# Mutational analysis of a nanobody designed against a gammaproteobacterial immunity protein

Target, an immunity protein from Gammaproteobacteria: MIDFQTMFEKESVSDIVSFFAGSAKGIGYPQLDNFFVRYRFDVIGDGELLEVFDDLLKSGVVEWGEKMLVKKGPNWKEPQFVIEKKYGS

Starting nanobody (VHH), numbered sequentially along the chain: QVQLVESGGGVVQPGRSLRLSCAASGSFFSILFSGWYRQAPGKQRELVASIYSDGSYTNYADSVKGRFTISRDNSKNTMYLQMNSLKPEDTAVYYCYAFIPYLDSSSPSGGSLYWGQGTQVTVSS

All structures and binding effects below were computed rather than measured, and they may be mistaken.

## Design 1: Leu113Thr

Leu113Thr, in the nanobody's CDR3, ranked far worse than the starting sequence, which served as the first parent. The leucine had rested against target Leu50, Glu51 and Asp54, with its backbone hydrogen-bonded to Asp54. The variant could not be placed reliably on the target. Threonine, being shorter and more polar, probably covered this helical surface poorly.

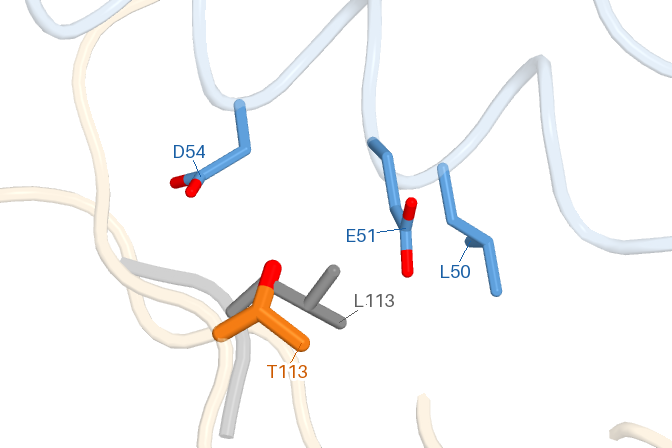
Leu113Thr laid onto the parent's pose, with the old side chain in gray, the new one in orange, and target Leu50, Glu51 and Asp54 in blue. Each close-up shows one of several predicted models, with close polar atoms joined by dashes; the discussion ignores those that don't recur across predictions.

## Design 2: Phe99Gly

The CDR3 mutation Phe99Gly was expected to hurt binding greatly and was discarded. Phe99 had lain across target Leu50, Phe53, Asp54 and Leu57, a largely hydrophobic helix face. No dependable complex emerged with glycine, which presumably left this patch uncovered and made the base of the loop more flexible.

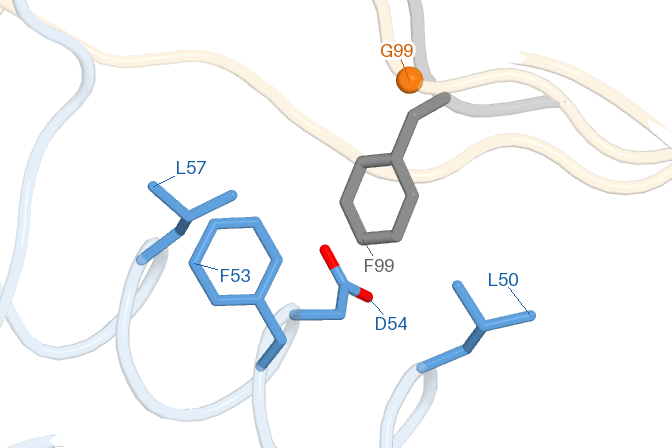
Phe99Gly, shown with target Leu50, Phe53, Asp54 and Leu57.

## Design 3: Leu113Ile

Leu113Ile came out far behind in the prediction, so the starting sequence remained the parent. The binding geometry became uncertain, obscuring the fate of the contacts with target Leu50, Glu51 and Asp54. Isoleucine resembles leucine in size and hydrophobicity but, like threonine, branches at the beta carbon. Shape therefore appeared to matter here.

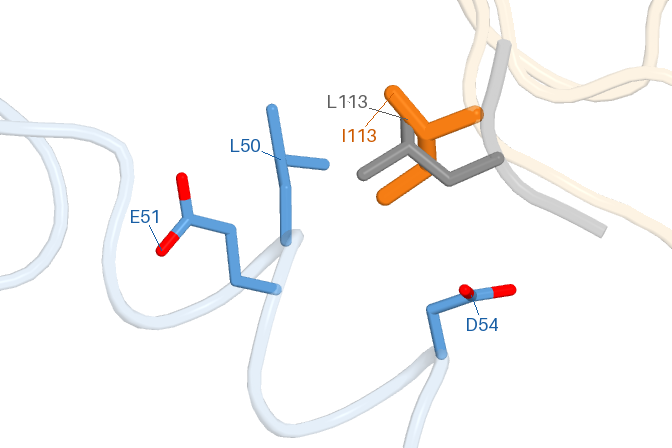
Leu113Ile beside target Leu50, Glu51 and Asp54.

## Design 4: Pro101Arg

Pro101Arg, in CDR3, ranked better and became the parent. Proline had made no lasting contact, whereas arginine lay against target Trp64 and hydrogen-bonded to the backbone of Gly65 and Lys67. Its long side chain, tipped with hydrogen-bond donors, plausibly suited this exposed main chain. Elsewhere, nanobody Ser112 gained a hydrogen bond to target Lys58, while nanobody Phe99 lost contact with target Leu50.

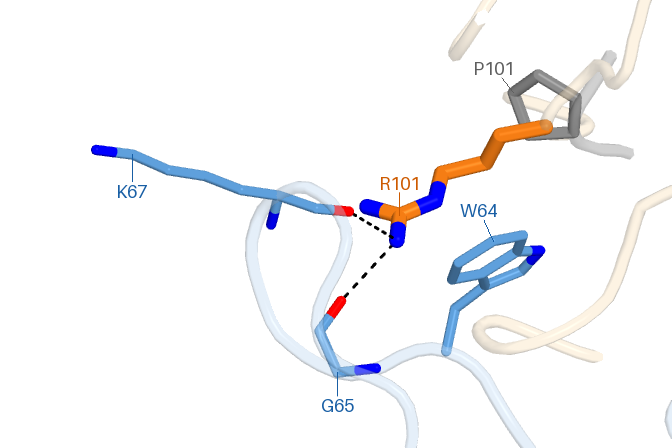
Pro101Arg with target Trp64, Gly65 and Lys67.

## Design 5: Ser109Gly

Ser109Gly, also in CDR3, was superior by the score and was carried forward with Arg101. Serine had leaned on target Glu63; glycine instead formed a main-chain hydrogen bond with the backbone of target Trp64. Its conformational freedom may have let the loop meet this strand more favorably.

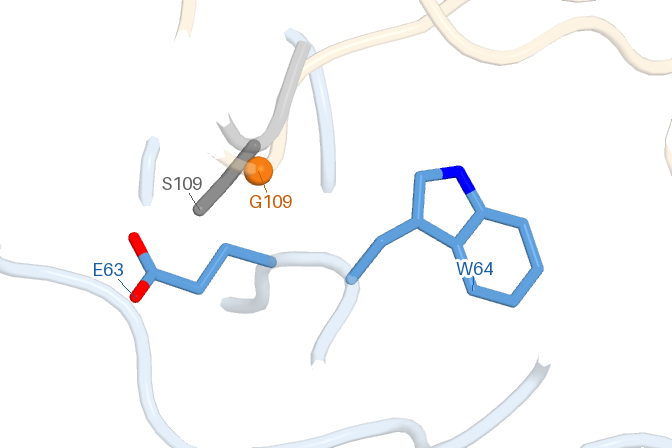
Ser109Gly near target Glu63 and Trp64.

## Design 6: Arg101Pro

The reversion Arg101Pro ranked worse, and arginine was retained. Proline gave up the hydrogen bonds to the backbone of target Gly65 and Lys67 and offered no stable contact in return. Arginine thus seemed to remain useful with Gly109 present in the same loop.

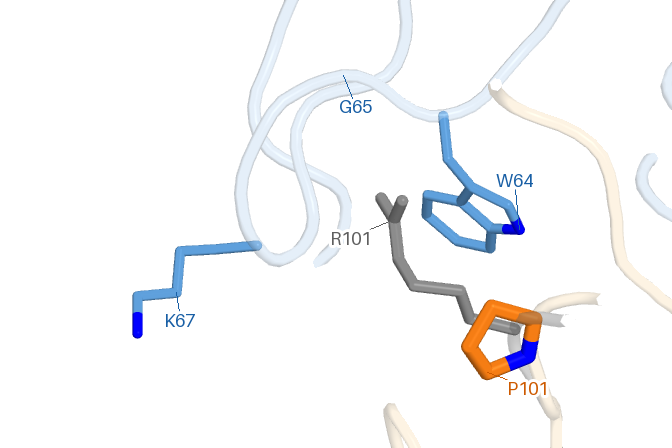
Arg101Pro with target Trp64, Gly65 and Lys67.

## Design 7: Tyr52Thr + Gly111Ile + Ser112Asp

Tyr52Thr + Gly111Ile + Ser112Asp was far inferior by the score and was dropped. In CDR2, Thr52 kept contact with target Pro30 but no longer reached Met68. In CDR3, Ile111 engaged target Trp64 and Met68, while Asp112 lost the serine's hydrogen bond to target Lys58. The nanobody also shifted, and its Leu32 and Phe33 parted from target Trp64. The decline could not be assigned to any one mutation.

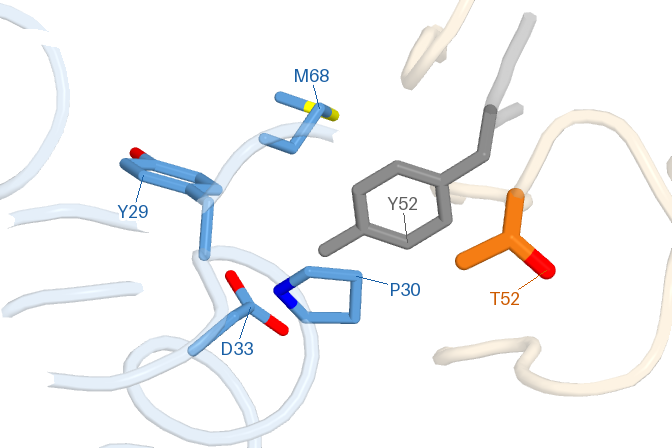
Tyr52Thr beside target Tyr29, Pro30, Asp33 and Met68.

## Design 8: Ile100Val

Ile100Val ranked about level with the parent, which was kept. Either residue at this CDR3 position only grazed target Trp64, so shortening the side chain by a carbon apparently changed little at the interface.

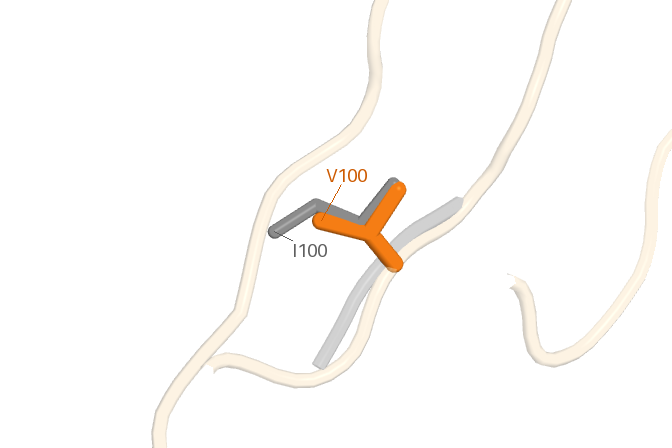
Ile100Val, with no target residue near enough to be drawn.

## Design 9: Phe33Met + Tyr52Trp + Leu113Lys

Together, Phe33Met + Tyr52Trp + Leu113Lys were expected to hurt substantially, and none was adopted. In CDR1, Met33 still met target Tyr29 but lost Leu50 and Trp64. Nanobody Trp52 extended onto target Tyr29 and Asp33, and nanobody Lys113 formed salt bridges with target Glu51 and Asp54. The hydrogen bond from nanobody Ser112 to target Lys58 disappeared. Charge pairing did not rescue the combination, perhaps because partly burying a lysine carries a desolvation cost.

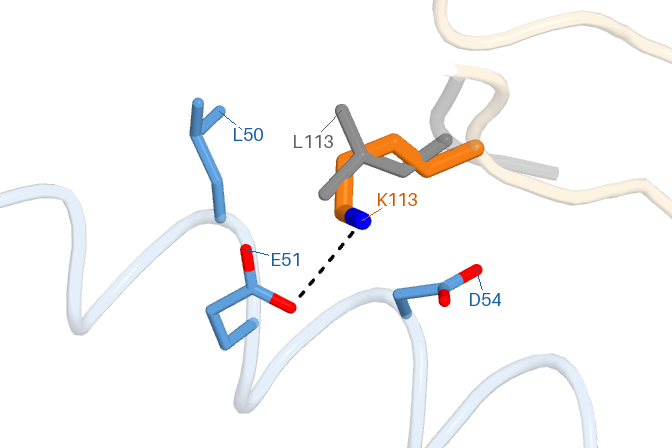
Leu113Lys with target Leu50, Glu51 and Asp54.

## Design 10: Leu32Phe + Phe99Ile + Gly109Ser

Leu32Phe + Phe99Ile + Gly109Ser ranked far worse, leaving the parent unchanged. In CDR1, Phe32 reached beyond target Trp64 to Lys67 and Met68. Nanobody Ile99 touched target Leu50 and Trp64 but relinquished Phe53, Asp54 and Leu57. Serine at nanobody position 109 lacked the main-chain bond to target Trp64, and the bond to target Lys58 was also lost. The CDR3 losses may have outweighed any gain in CDR1.

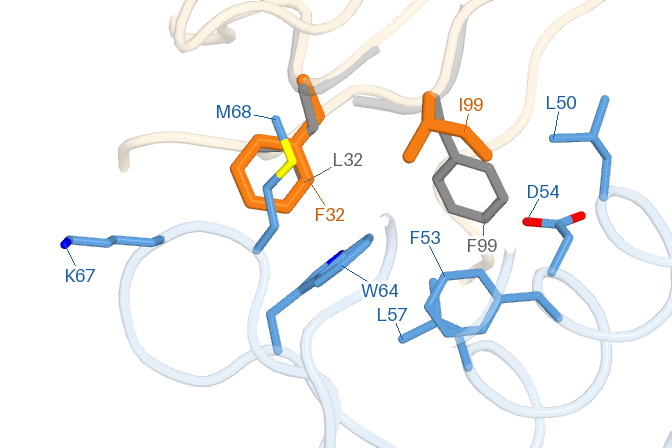
Phe99Ile and Leu32Phe among target Leu50, Phe53, Asp54, Leu57, Trp64, Lys67 and Met68.

## Design 11: Phe99Ile

On its own, Phe99Ile came out behind in the prediction and was set aside. Isoleucine retained target Trp64 but not Phe53, Asp54 or Leu57, and nanobody Ser112 again let go of target Lys58. A short, beta-branched side chain seemed unable to span helix and strand as phenylalanine had. The larger decline in design 10 suggested an added cost from its other mutations.

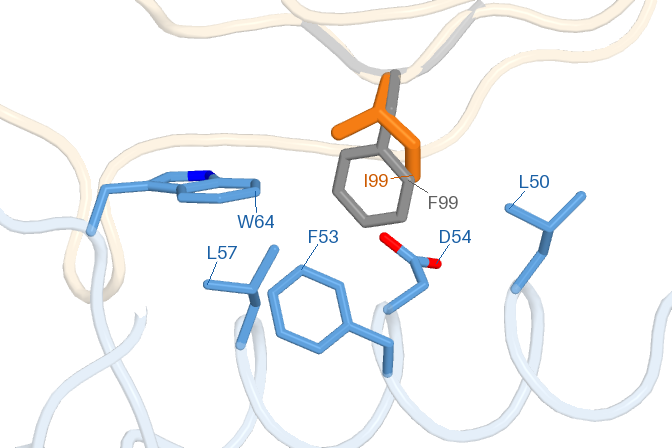
Phe99Ile with target Leu50, Phe53, Asp54, Leu57 and Trp64.

## Design 12: Phe33Ile

Phe33Ile was expected to make little difference, and the parent stayed. Phenylalanine had contacted target Tyr29, Leu50 and Trp64, whereas isoleucine reached only Tyr29. The lost contacts did not explain the unchanged ranking, and were apparently dispensable in this background.

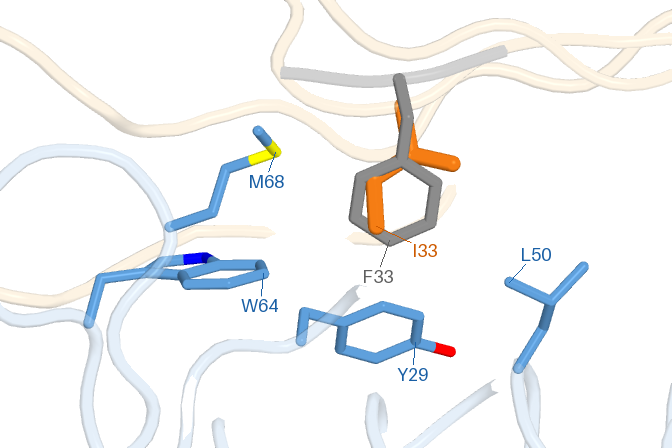
Phe33Ile alongside target Tyr29, Leu50, Trp64 and Met68.

## Design 13: Phe33Arg + Gly111Ile + Ser112Ala

Phe33Arg + Gly111Ile + Ser112Ala fell far behind in the prediction and was rejected. The modelled complex was too uncertain for contacts to be read. Possible causes included a charge facing target Tyr29, Leu50 and Trp64, reduced CDR3 flexibility, and removal of the hydroxyl that had bonded to target Lys58.

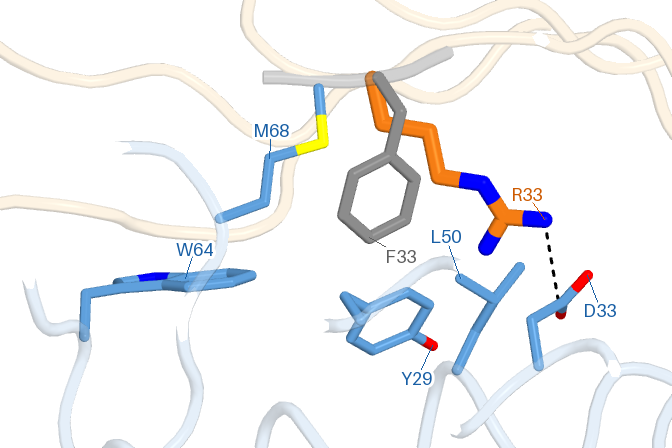
Phe33Arg, shown with target Tyr29, Asp33, Leu50, Trp64 and Met68.

## Design 14: Leu32Met + Phe99Met + Gly110Ser

Leu32Met + Phe99Met + Gly110Ser came out ahead in the prediction and became the parent. Nanobody Met32 kept target Trp64 and added Met68. Nanobody Met99 held target Phe53 and Trp64 while exchanging Asp54 and Leu57 for Leu50. Further along CDR3, Ile100 gained a backbone hydrogen bond to target Trp64, Arg101 lost its bond to target Lys67, and Ser110 merely brushed the tryptophan. Flexible, unbranched methionines may have fitted this hydrophobic surface better, although no mutation was tested alone.

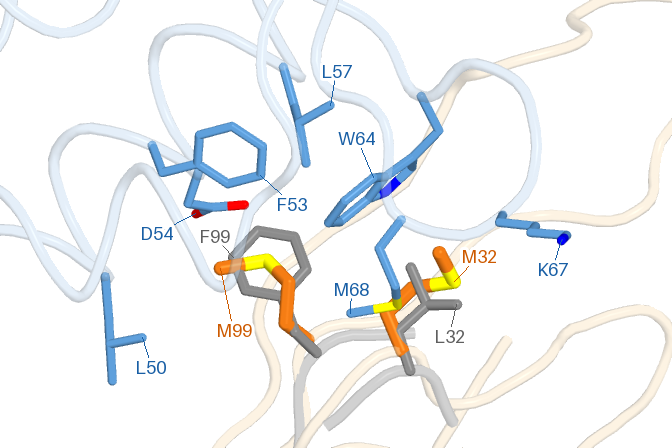
Phe99Met and Leu32Met among target Leu50, Phe53, Asp54, Leu57, Trp64, Lys67 and Met68.

## Design 15: Tyr52Phe + Ser112Asn + Leu113Ile

By the score, Tyr52Phe + Ser112Asn + Leu113Ile was far inferior to the new parent, which was retained. Lacking a hydroxyl, nanobody Phe52 no longer hydrogen-bonded to target Asp33. In CDR3, Asn112 bonded to target Asp54 but not Lys58, Ile113 lost target Glu51, and Met99 and Ile100 disengaged from target Trp64. Leu113Ile was a likely contributor given design 3, but its share here was unresolved.

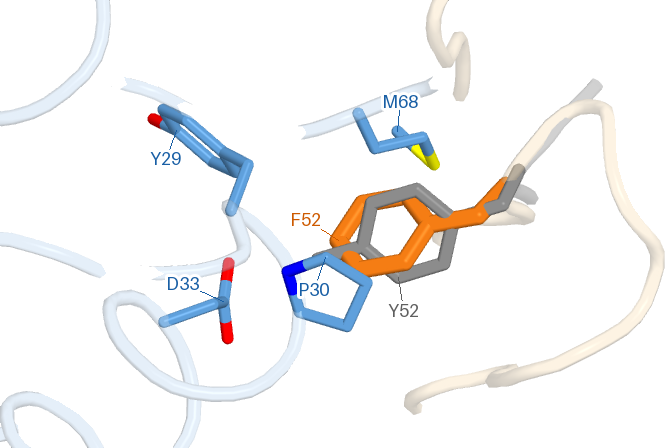
Tyr52Phe beside target Tyr29, Pro30, Asp33 and Met68.

## Design 16: Met32Leu + Phe33Trp + Gly109Trp

Met32Leu + Phe33Trp + Gly109Trp ranked far worse and was not carried forward. Contact with target Met68 passed from nanobody position 32 to 33. In CDR3, Trp109 settled against target Gly60 and Pro74, giving up glycine's main-chain bond to target Trp64. Nanobody Met99 lost target Leu50 and Trp64, and its neighbor Ile100 lost its hydrogen bond. The added bulk may have pushed CDR3 off the strand.

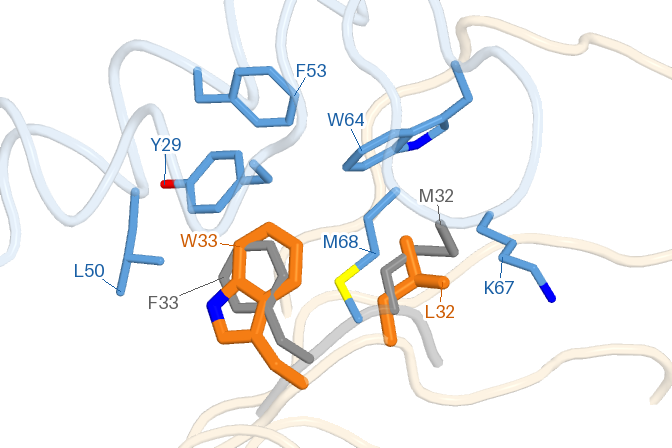
Phe33Trp and Met32Leu with target Tyr29, Leu50, Phe53, Trp64, Lys67 and Met68.

## Design 17: Phe33Leu + Arg101Asn + Ser110Ala

Phe33Leu + Arg101Asn + Ser110Ala was expected to hurt, and the parent stood. Nanobody Leu33 kept only target Tyr29. In CDR3, Asn101 still touched target Trp64 but lost the bond to the Gly65 backbone, and Ala110 made no persistent contact. Because similar losses at position 33 had been tolerated in design 12, removal of the arginine was a plausible, though unproven, cause.

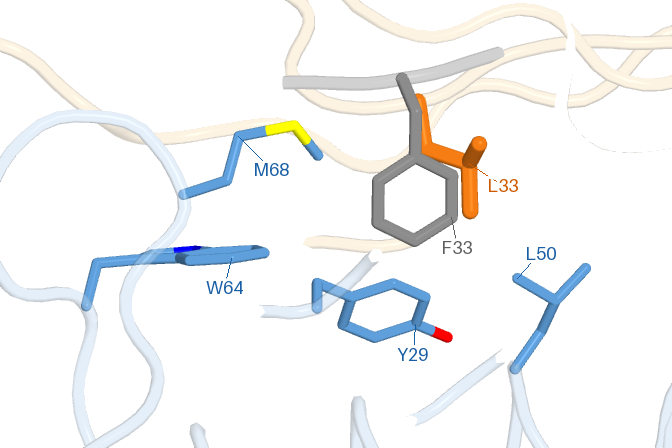
Phe33Leu alongside target Tyr29, Leu50, Trp64 and Met68.

## Final design and target preferences

Design 14 was the best overall and ranked far better than the start, with a confidently predicted interface. It carried Leu32Met + Phe99Met + Pro101Arg + Ser109Gly + Gly110Ser.

Final sequence: QVQLVESGGGVVQPGRSLRLSCAASGSFFSIMFSGWYRQAPGKQRELVASIYSDGSYTNYADSVKGRFTISRDNSKNTMYLQMNSLKPEDTAVYYCYAMIRYLDSSSPGSGSLYWGQGTQVTVSS

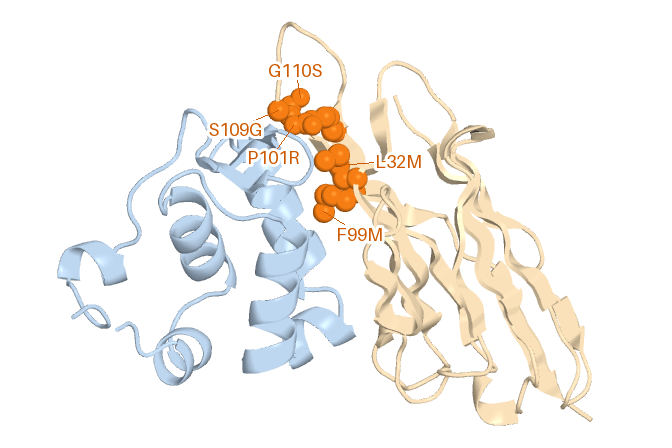
The final complex, with the target in pale blue, the nanobody in pale orange, and side chains differing from the start as orange spheres.

The predictions favored a binder that covered both the target helix around Leu50 and the strand at Trp64. Against the helix, they favored leucine at nanobody position 113 and a hydrophobic residue with reach, phenylalanine or methionine, at 99. Along the strand, they favored arginine at 101 and glycine at 109, both hydrogen-bonded to the target backbone. Nanobody Met32 and Phe33 added hydrophobic cover, with isoleucine tolerated at 33. The hydroxyl-bearing Tyr52 and Ser112 of the nanobody supplied polar contacts but were varied only in combinations, and framework Tyr37, Arg45, Leu47 and Trp115 contacted the target but were never varied.

The predictions disfavored beta-branched residues at nanobody positions 99 and 113, glycine at 99 and proline at 101. They also went against combinations that added bulk or salt bridges while giving up existing hydrogen bonds and packing around target Trp64.